# Editing a minibinder against a PqqD family chaperone

A lone tryptophan marked the binding site of the target, a lasso peptide biosynthesis PqqD family chaperone from Amycolatopsis. It lay on a strand beside a largely hydrophobic patch formed by helices.

Target sequence: MSFVFRKHVSLAETEFGAVLLDQRSGRYWEMNPTAALIVRALEAGETPERTAEIVAGKFAVDRDRSLADVSNIIGKIAAAGLLS

Starting binder, 94 residues: SGYSFSIRIGDPEDEEESLDFLDRFMRSFVEYVAERSGISDEERRALEEKLERIKERVKRAFENDDENAREEAQKLILELARLYDEFSRRNDAQ

Binder strand 1 and its flanking loops paired with the target backbone around that tryptophan, W29, while binder helices 1 and 3 covered the target's sheet. All structures and outcomes were computed, and none was checked by experiment. Each variant carried edits to the binder and was compared with its parent, the best design up to that point.

## 1. S6→P

Binder S6, just before strand 1, hydrogen-bonded through its backbone to target N32. S6→P was a predicted downgrade to binding. The variant could not be placed reliably on the target. Proline lacks an amide hydrogen and may have disturbed the backbone pairing.

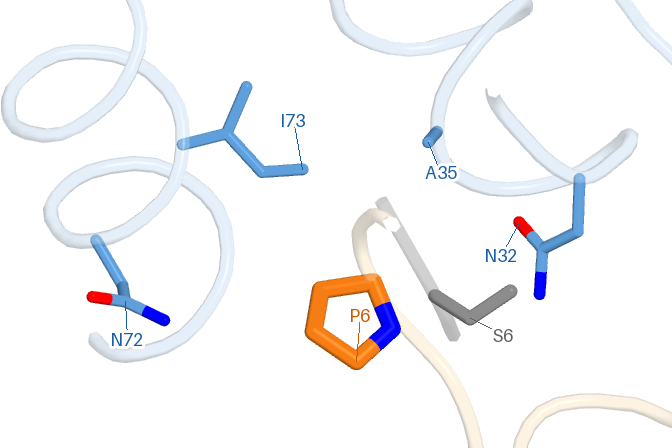
S6→P near target N32, A35, N72 and I73, with the old side chain gray, the new one orange and target residues blue. The close-ups each come from a single predicted structure, whose polar contacts are dashed; the text goes by what most predictions agree on, which may be fewer bonds.

## 2. R27→D

Binder R27, in helix 1, only grazed target E15. The modelled interface after R27→D was about as stable as before. The aspartate found no lasting contact, suggesting that charge mattered little at this peripheral position. The starting design remained the parent.

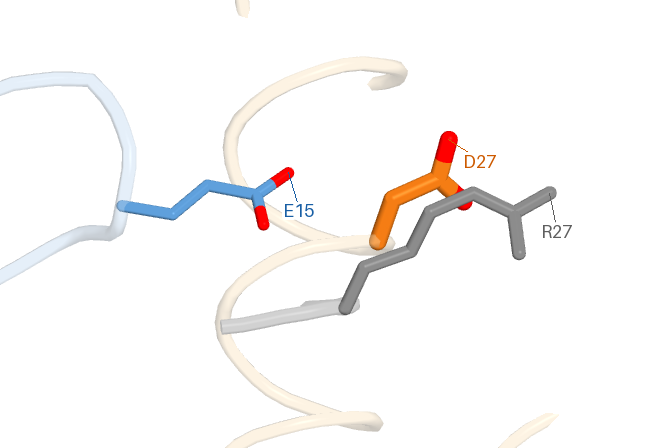
Binder R27→D beside target E15.

## 3. I9→E

Binder I9, in strand 1, rested against target W29. I9→E made predicted binding stronger and was carried forward. Glutamate kept the tryptophan contact and added a salt bridge to target R27, while binder F5 gained contact with target N72. The glutamate's methylenes probably suited the ring while its carboxylate met the neighboring positive charge.

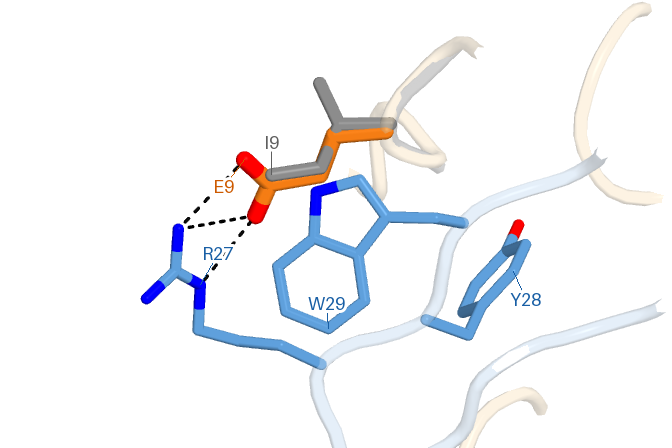
I9→E with target R27, Y28 and W29.

## 4. F5→Y and E9→Q

Binder loop residue F5 lay against target T34, A35, I38, D69, N72 and I73, and binder E9 engaged target R27 and W29. The edits were together predicted to be neutral for binding and were not kept. Tyrosine hydrogen-bonded to target N72 but left I38, and glutamine touched target W29 without the salt bridge. Gains and losses may have cancelled.

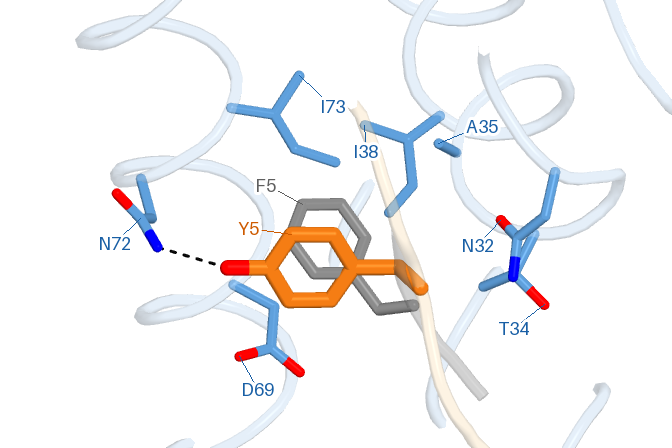
F5→Y among target T34, A35, I38, D69, N72 and I73.

## 5. F21→L

Binder F21, in helix 1, contacted target V19, Y28 and E30. After F21→L, the computed interface was roughly as stable as before, and the parent stood. Leucine retained target V19 and Y28, and binder P12 and E17 also reached that tyrosine, perhaps compensating for the smaller side chain.

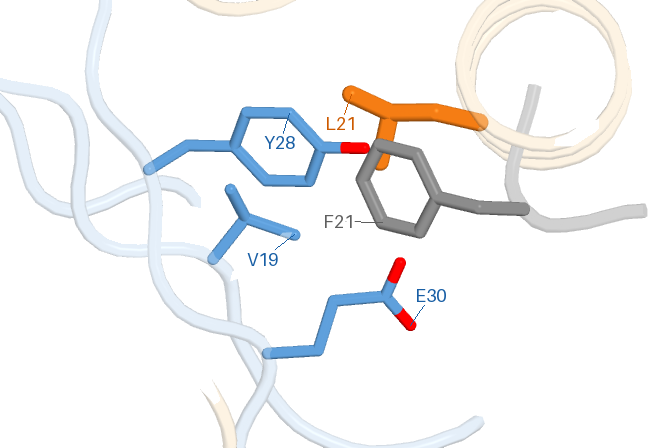
F21→L facing target V19, Y28 and E30.

## 6. F5→L, G10→V and A81→L

Binder F5 occupied the target's helical patch, binder G10 paired with the backbone of target Y28 just after strand 1, and binder A81 touched target L21 from helix 3. The edits made predicted binding stronger, and this variant became the parent.

Binder L5 kept the old contacts except target N72. Binder V10 preserved the backbone bond and added packing against target Y28, while binder L81 spanned target V19, L21 and Y28. Fuller hydrophobic coverage of the sheet was a likely reason, although this variant did not separate the edits.

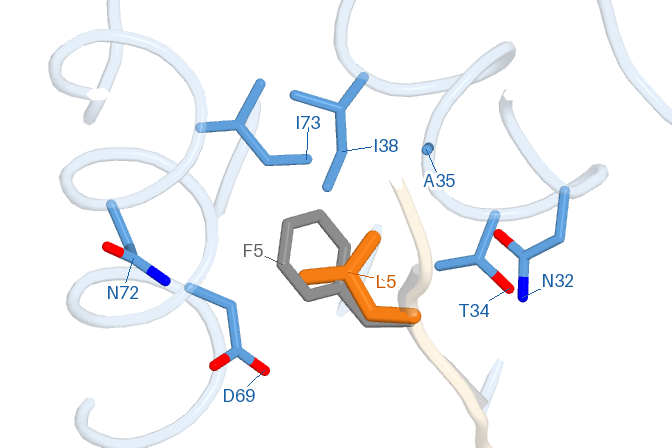
F5→L among target T34, A35, I38, D69, N72 and I73.

## 7. E9→F and F21→Y

Binder E9 bridged to target R27 and touched W29, while binder F21 met target F16, V19, Y28 and E30. The pair was a large predicted downgrade to binding. No dependable bound arrangement emerged, so contacts could not explain the result. Removing the charge pair or burying a hydroxyl could each have contributed.

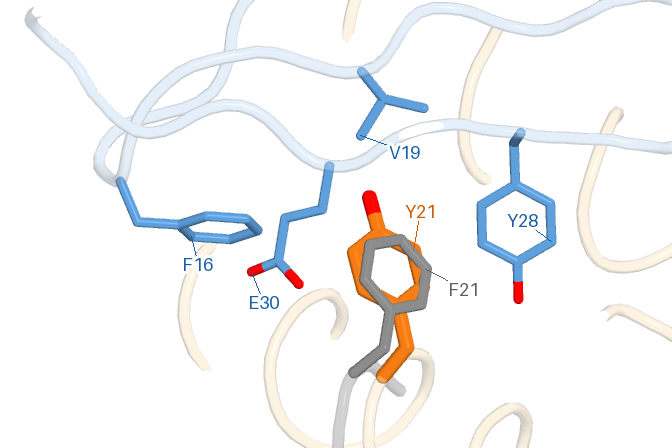
F21→Y near target F16, V19, Y28 and E30.

## 8. R24→F and F25→L

In helix 1, binder R24 formed a salt bridge with target E30, and binder F25 leaned on target T14 and F16. The modelled interface after these edits was less stable. Neither new residue held a persistent contact, and binder S28 lost its hydrogen bond to target E15. Both the charge and the ring may have helped seat the helix.

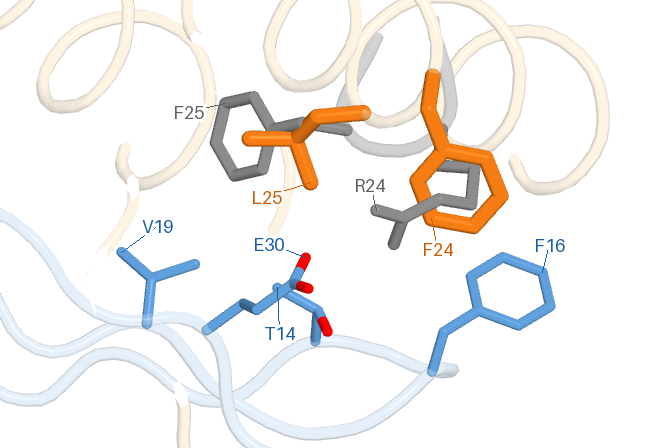
R24→F and F25→L near target T14, F16, V19 and E30.

## 9. Y32→R and Q74→N

Binder Y32, in helix 1, brushed target E15, and binder Q74, in helix 3, hydrogen-bonded to the backbone of target G26. The edits strengthened predicted binding, and both were carried forward.

Binder R32 hydrogen-bonded to the backbone of target E13, binder N74 had no regular partner, and binder L78 gained contact with target Y28. Arginine plausibly suited this acidic stretch of the target, but neither edit was tested alone.

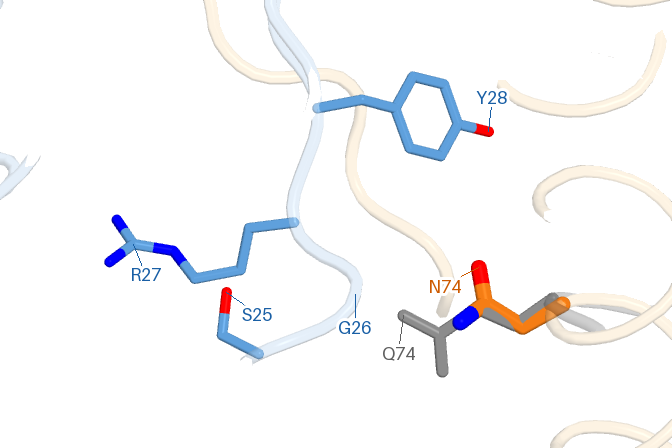
Q74→N beside target S25, G26, R27 and Y28.

## 10. S28→G, E35→R and R70→K

Binder S28, in helix 1, touched target T14 and hydrogen-bonded to the backbone of target E15. Binder E35 in helix 1 and R70 in helix 3 had no sustained target contact. The combination was a predicted downgrade to binding. Glycine only skimmed target E15, and the other replacements stayed unengaged. Loss of the serine hydroxyl, or a more flexible helix, may have been responsible.

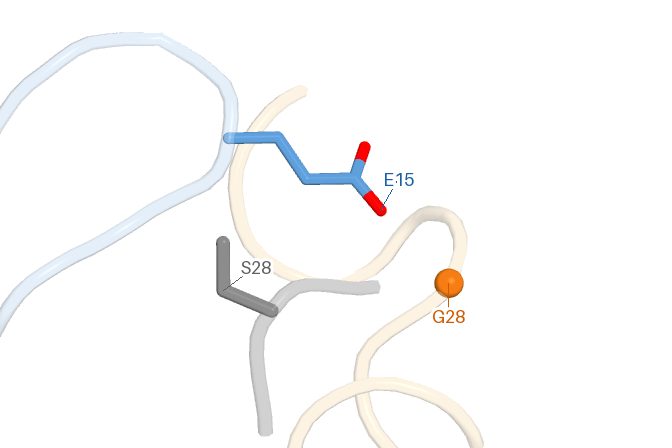
S28→G near target E15, with the old binder laid onto the new pose.

## 11. V10→G, F25→L and N74→T

Binder V10 lay against target Y28, binder F25 touched target T14, and binder N74 had no consistent contact. The computed interface after the edits was less stable. Glycine kept only the backbone bond, leucine scarcely reached target T14, and threonine met target G26. Binder L78 also left target G26 and Y28. Thinner packing over the sheet probably outweighed the new contacts.

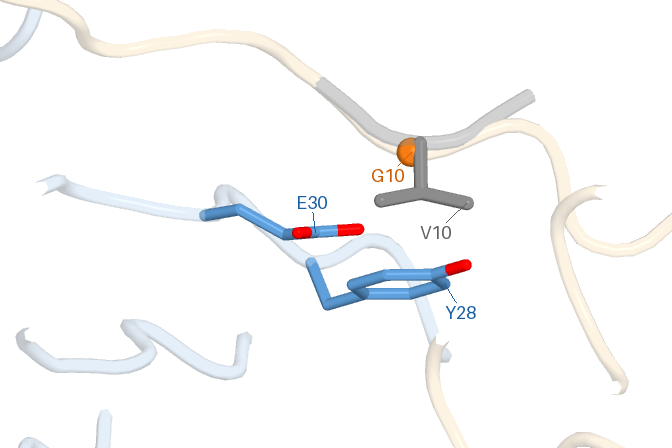
V10→G with target Y28 and E30.

## 12. F21→L and D85→N

Binder F21 sat among target F16, V19 and Y28, and binder D85, in helix 3, hydrogen-bonded to target S10. The edits made predicted binding much weaker. Leucine exchanged target V19 for E30, asparagine lost the hydrogen bond, and binder L81 also came away from target V19. Uncovering that valine and releasing the polar contact could both have mattered.

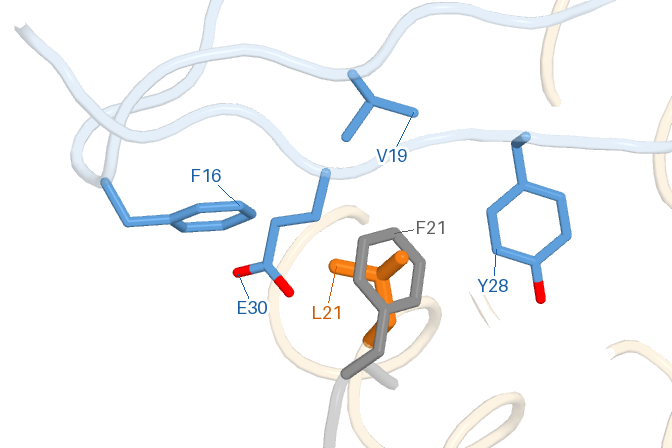
F21→L among target F16, V19, Y28 and E30.

## 13. V10→G

Binder V10 engaged target Y28 through both backbone pairing and packing. Alone, V10→G was a large predicted downgrade to binding. The backbone bond survived, but binder positions 10 and 78 stopped packing against target Y28, binder E9 against target R27, and binder F21 against target F16. Valine favors an extended backbone, so it probably steadied the strand's end as well as covering the tyrosine.

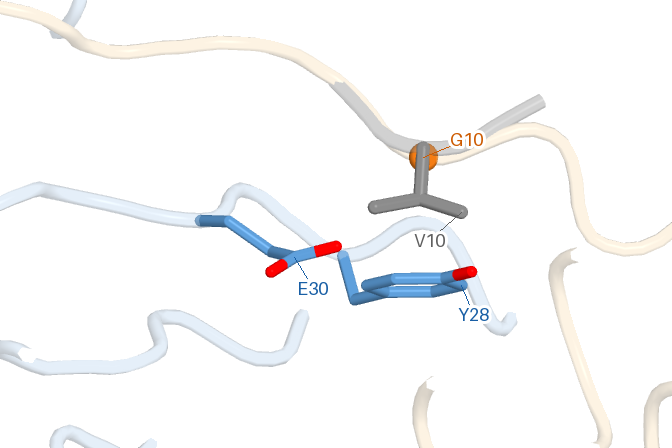
V10→G beside target Y28 and E30.

## 14. V10→G and S88→E

Binder V10 covered target Y28, whereas binder S88, in helix 3, had no lasting target contact. The modelled interface after both edits was less stable. Glycine again kept only the backbone bond, binder L78 again left target Y28, and the glutamate found no partner. The missing valine was the likely cause, but the contacts did not explain why the drop was milder than with V10→G alone.

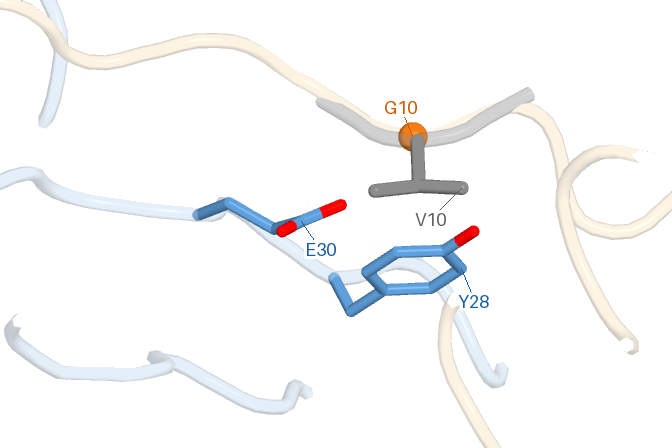
V10→G near target Y28 and E30.

## 15. I77→L

Binder I77, in helix 3, pressed against target Y28. I77→L made predicted binding weaker. Leucine touched the same residue, so the contacts offered no explanation. The branching of isoleucine may simply have fitted the ring better.

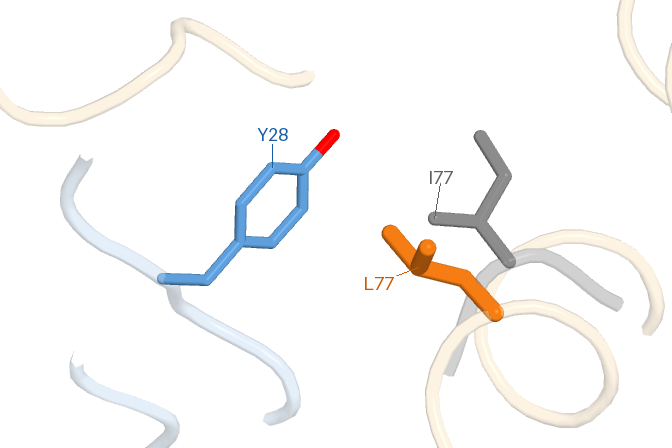
Binder I77→L against target Y28.

## 16. R24→F, R32→F and L81→Y

Binder R24 touched target F16 and bridged to E30, binder R32 bonded to the backbone of target E13, and binder L81 covered target V19, L21 and Y28. These aromatic edits were a large predicted downgrade to binding.

Binder F24 kept target F16 and binder F32 lay against target T14 and E15, but the arginines' polar bonds were gone. Binder Y81 retained only target L21. Lost polar pairing and an oversized ring at position 81 were both possible causes.

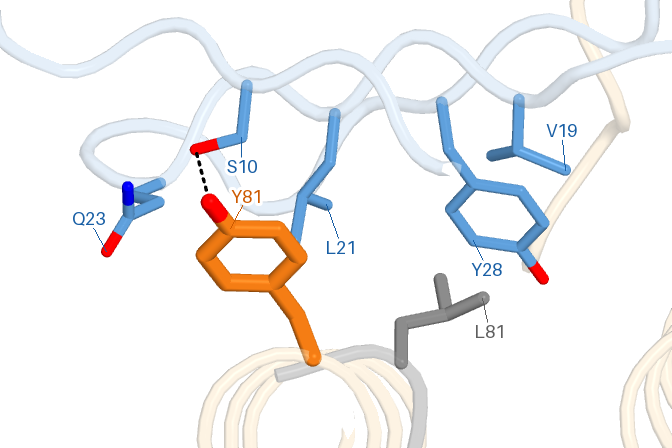
L81→Y among target S10, V19, L21, Q23 and Y28.

## 17. S6→P

In this parent, binder S6 both touched target N32 and hydrogen-bonded to it through the backbone. The computed interface after S6→P was less stable. Proline kept the backbone-to-backbone pairing and touched target I73, but lost the additional hydrogen bonding to target N32. Binder Y3 withdrew from target T34, V55 and F59, suggesting that the rigid ring displaced the preceding loop.

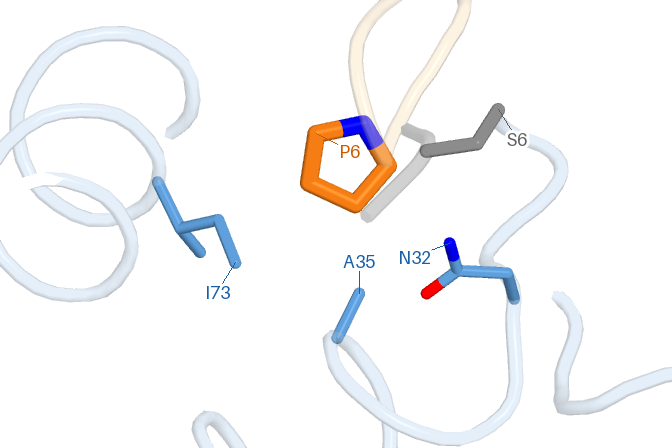
S6→P beside target N32, A35 and I73.

## 18. F21→L

Binder F21 contacted target F16, V19 and Y28. By itself, F21→L made predicted binding much weaker. Leucine touched target Y28 and E30 but reached neither F16 nor V19. Because the same edit had been neutral in variant 5, the edits adopted since then had probably made the interface more dependent on the phenyl ring.

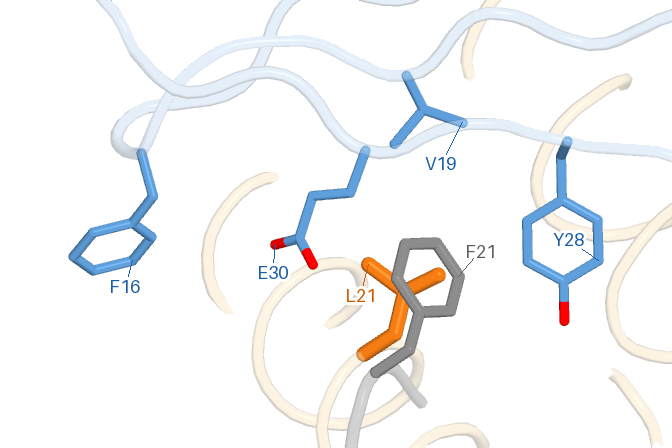
F21→L facing target F16, V19, Y28 and E30.

## 19. V10→G and P12→V

Binder V10 rested on target Y28, while binder P12, in the same loop, had no stable target contact. The pair was a large predicted downgrade to binding. Glycine kept the backbone bond and binder V12 reached target Y28, but binder Y3, E9 and F21 each lost packing. A valine farther along the loop apparently could not replace the one at the strand's end.

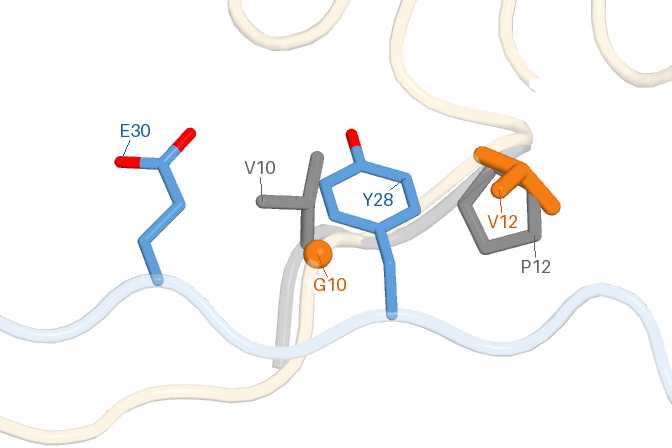
V10→G and P12→V near target Y28 and E30.

## The final design and the target's preferences

Variant 9 was the best overall, with a confidently modelled interface and far better predicted binding than the start. It carried F5→L, I9→E, G10→V, Y32→R, Q74→N and A81→L.

Final sequence: SGYSLSIREVDPEDEEESLDFLDRFMRSFVERVAERSGISDEERRALEEKLERIKERVKRAFENDDENAREEANKLILELLRLYDEFSRRNDAQ

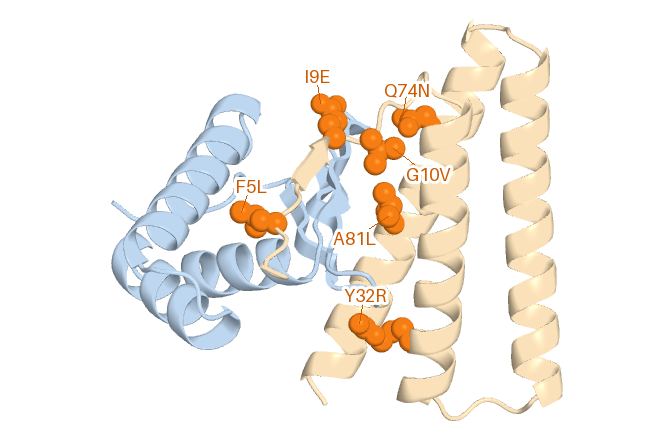
The final complex, with the target pale blue, the binder pale orange and side chains that differ from the start as orange spheres.

The predictions favored a binder that paired its backbone with target Y28, E30 and N32, while binder Y3, L5 and I7 laid hydrophobic side chains on the adjoining surface. Along this segment they preferred glutamate at binder position 9, opposite target R27, and valine at position 10.

Over the sheet, they favored close hydrophobic packing around target Y28 and V19, supplied by phenylalanine at binder position 21, isoleucine at 77 and leucines at 78 and 81, with binder F25 on target T14. Polar contacts bordered this cluster: binder R24 with target E30, binder S28 and R32 with the target backbone at E15 and E13, and binder D85 with target S10. Support for these polar residues came only from combined edits.

The predictions disfavored proline at binder position 6, glycine at 10, leucine at 77 and, once the surrounding packing had filled in, leucine at 21. They also went against combinations that shrank binder F25 or S28, or replaced charged interface residues with aromatic rings.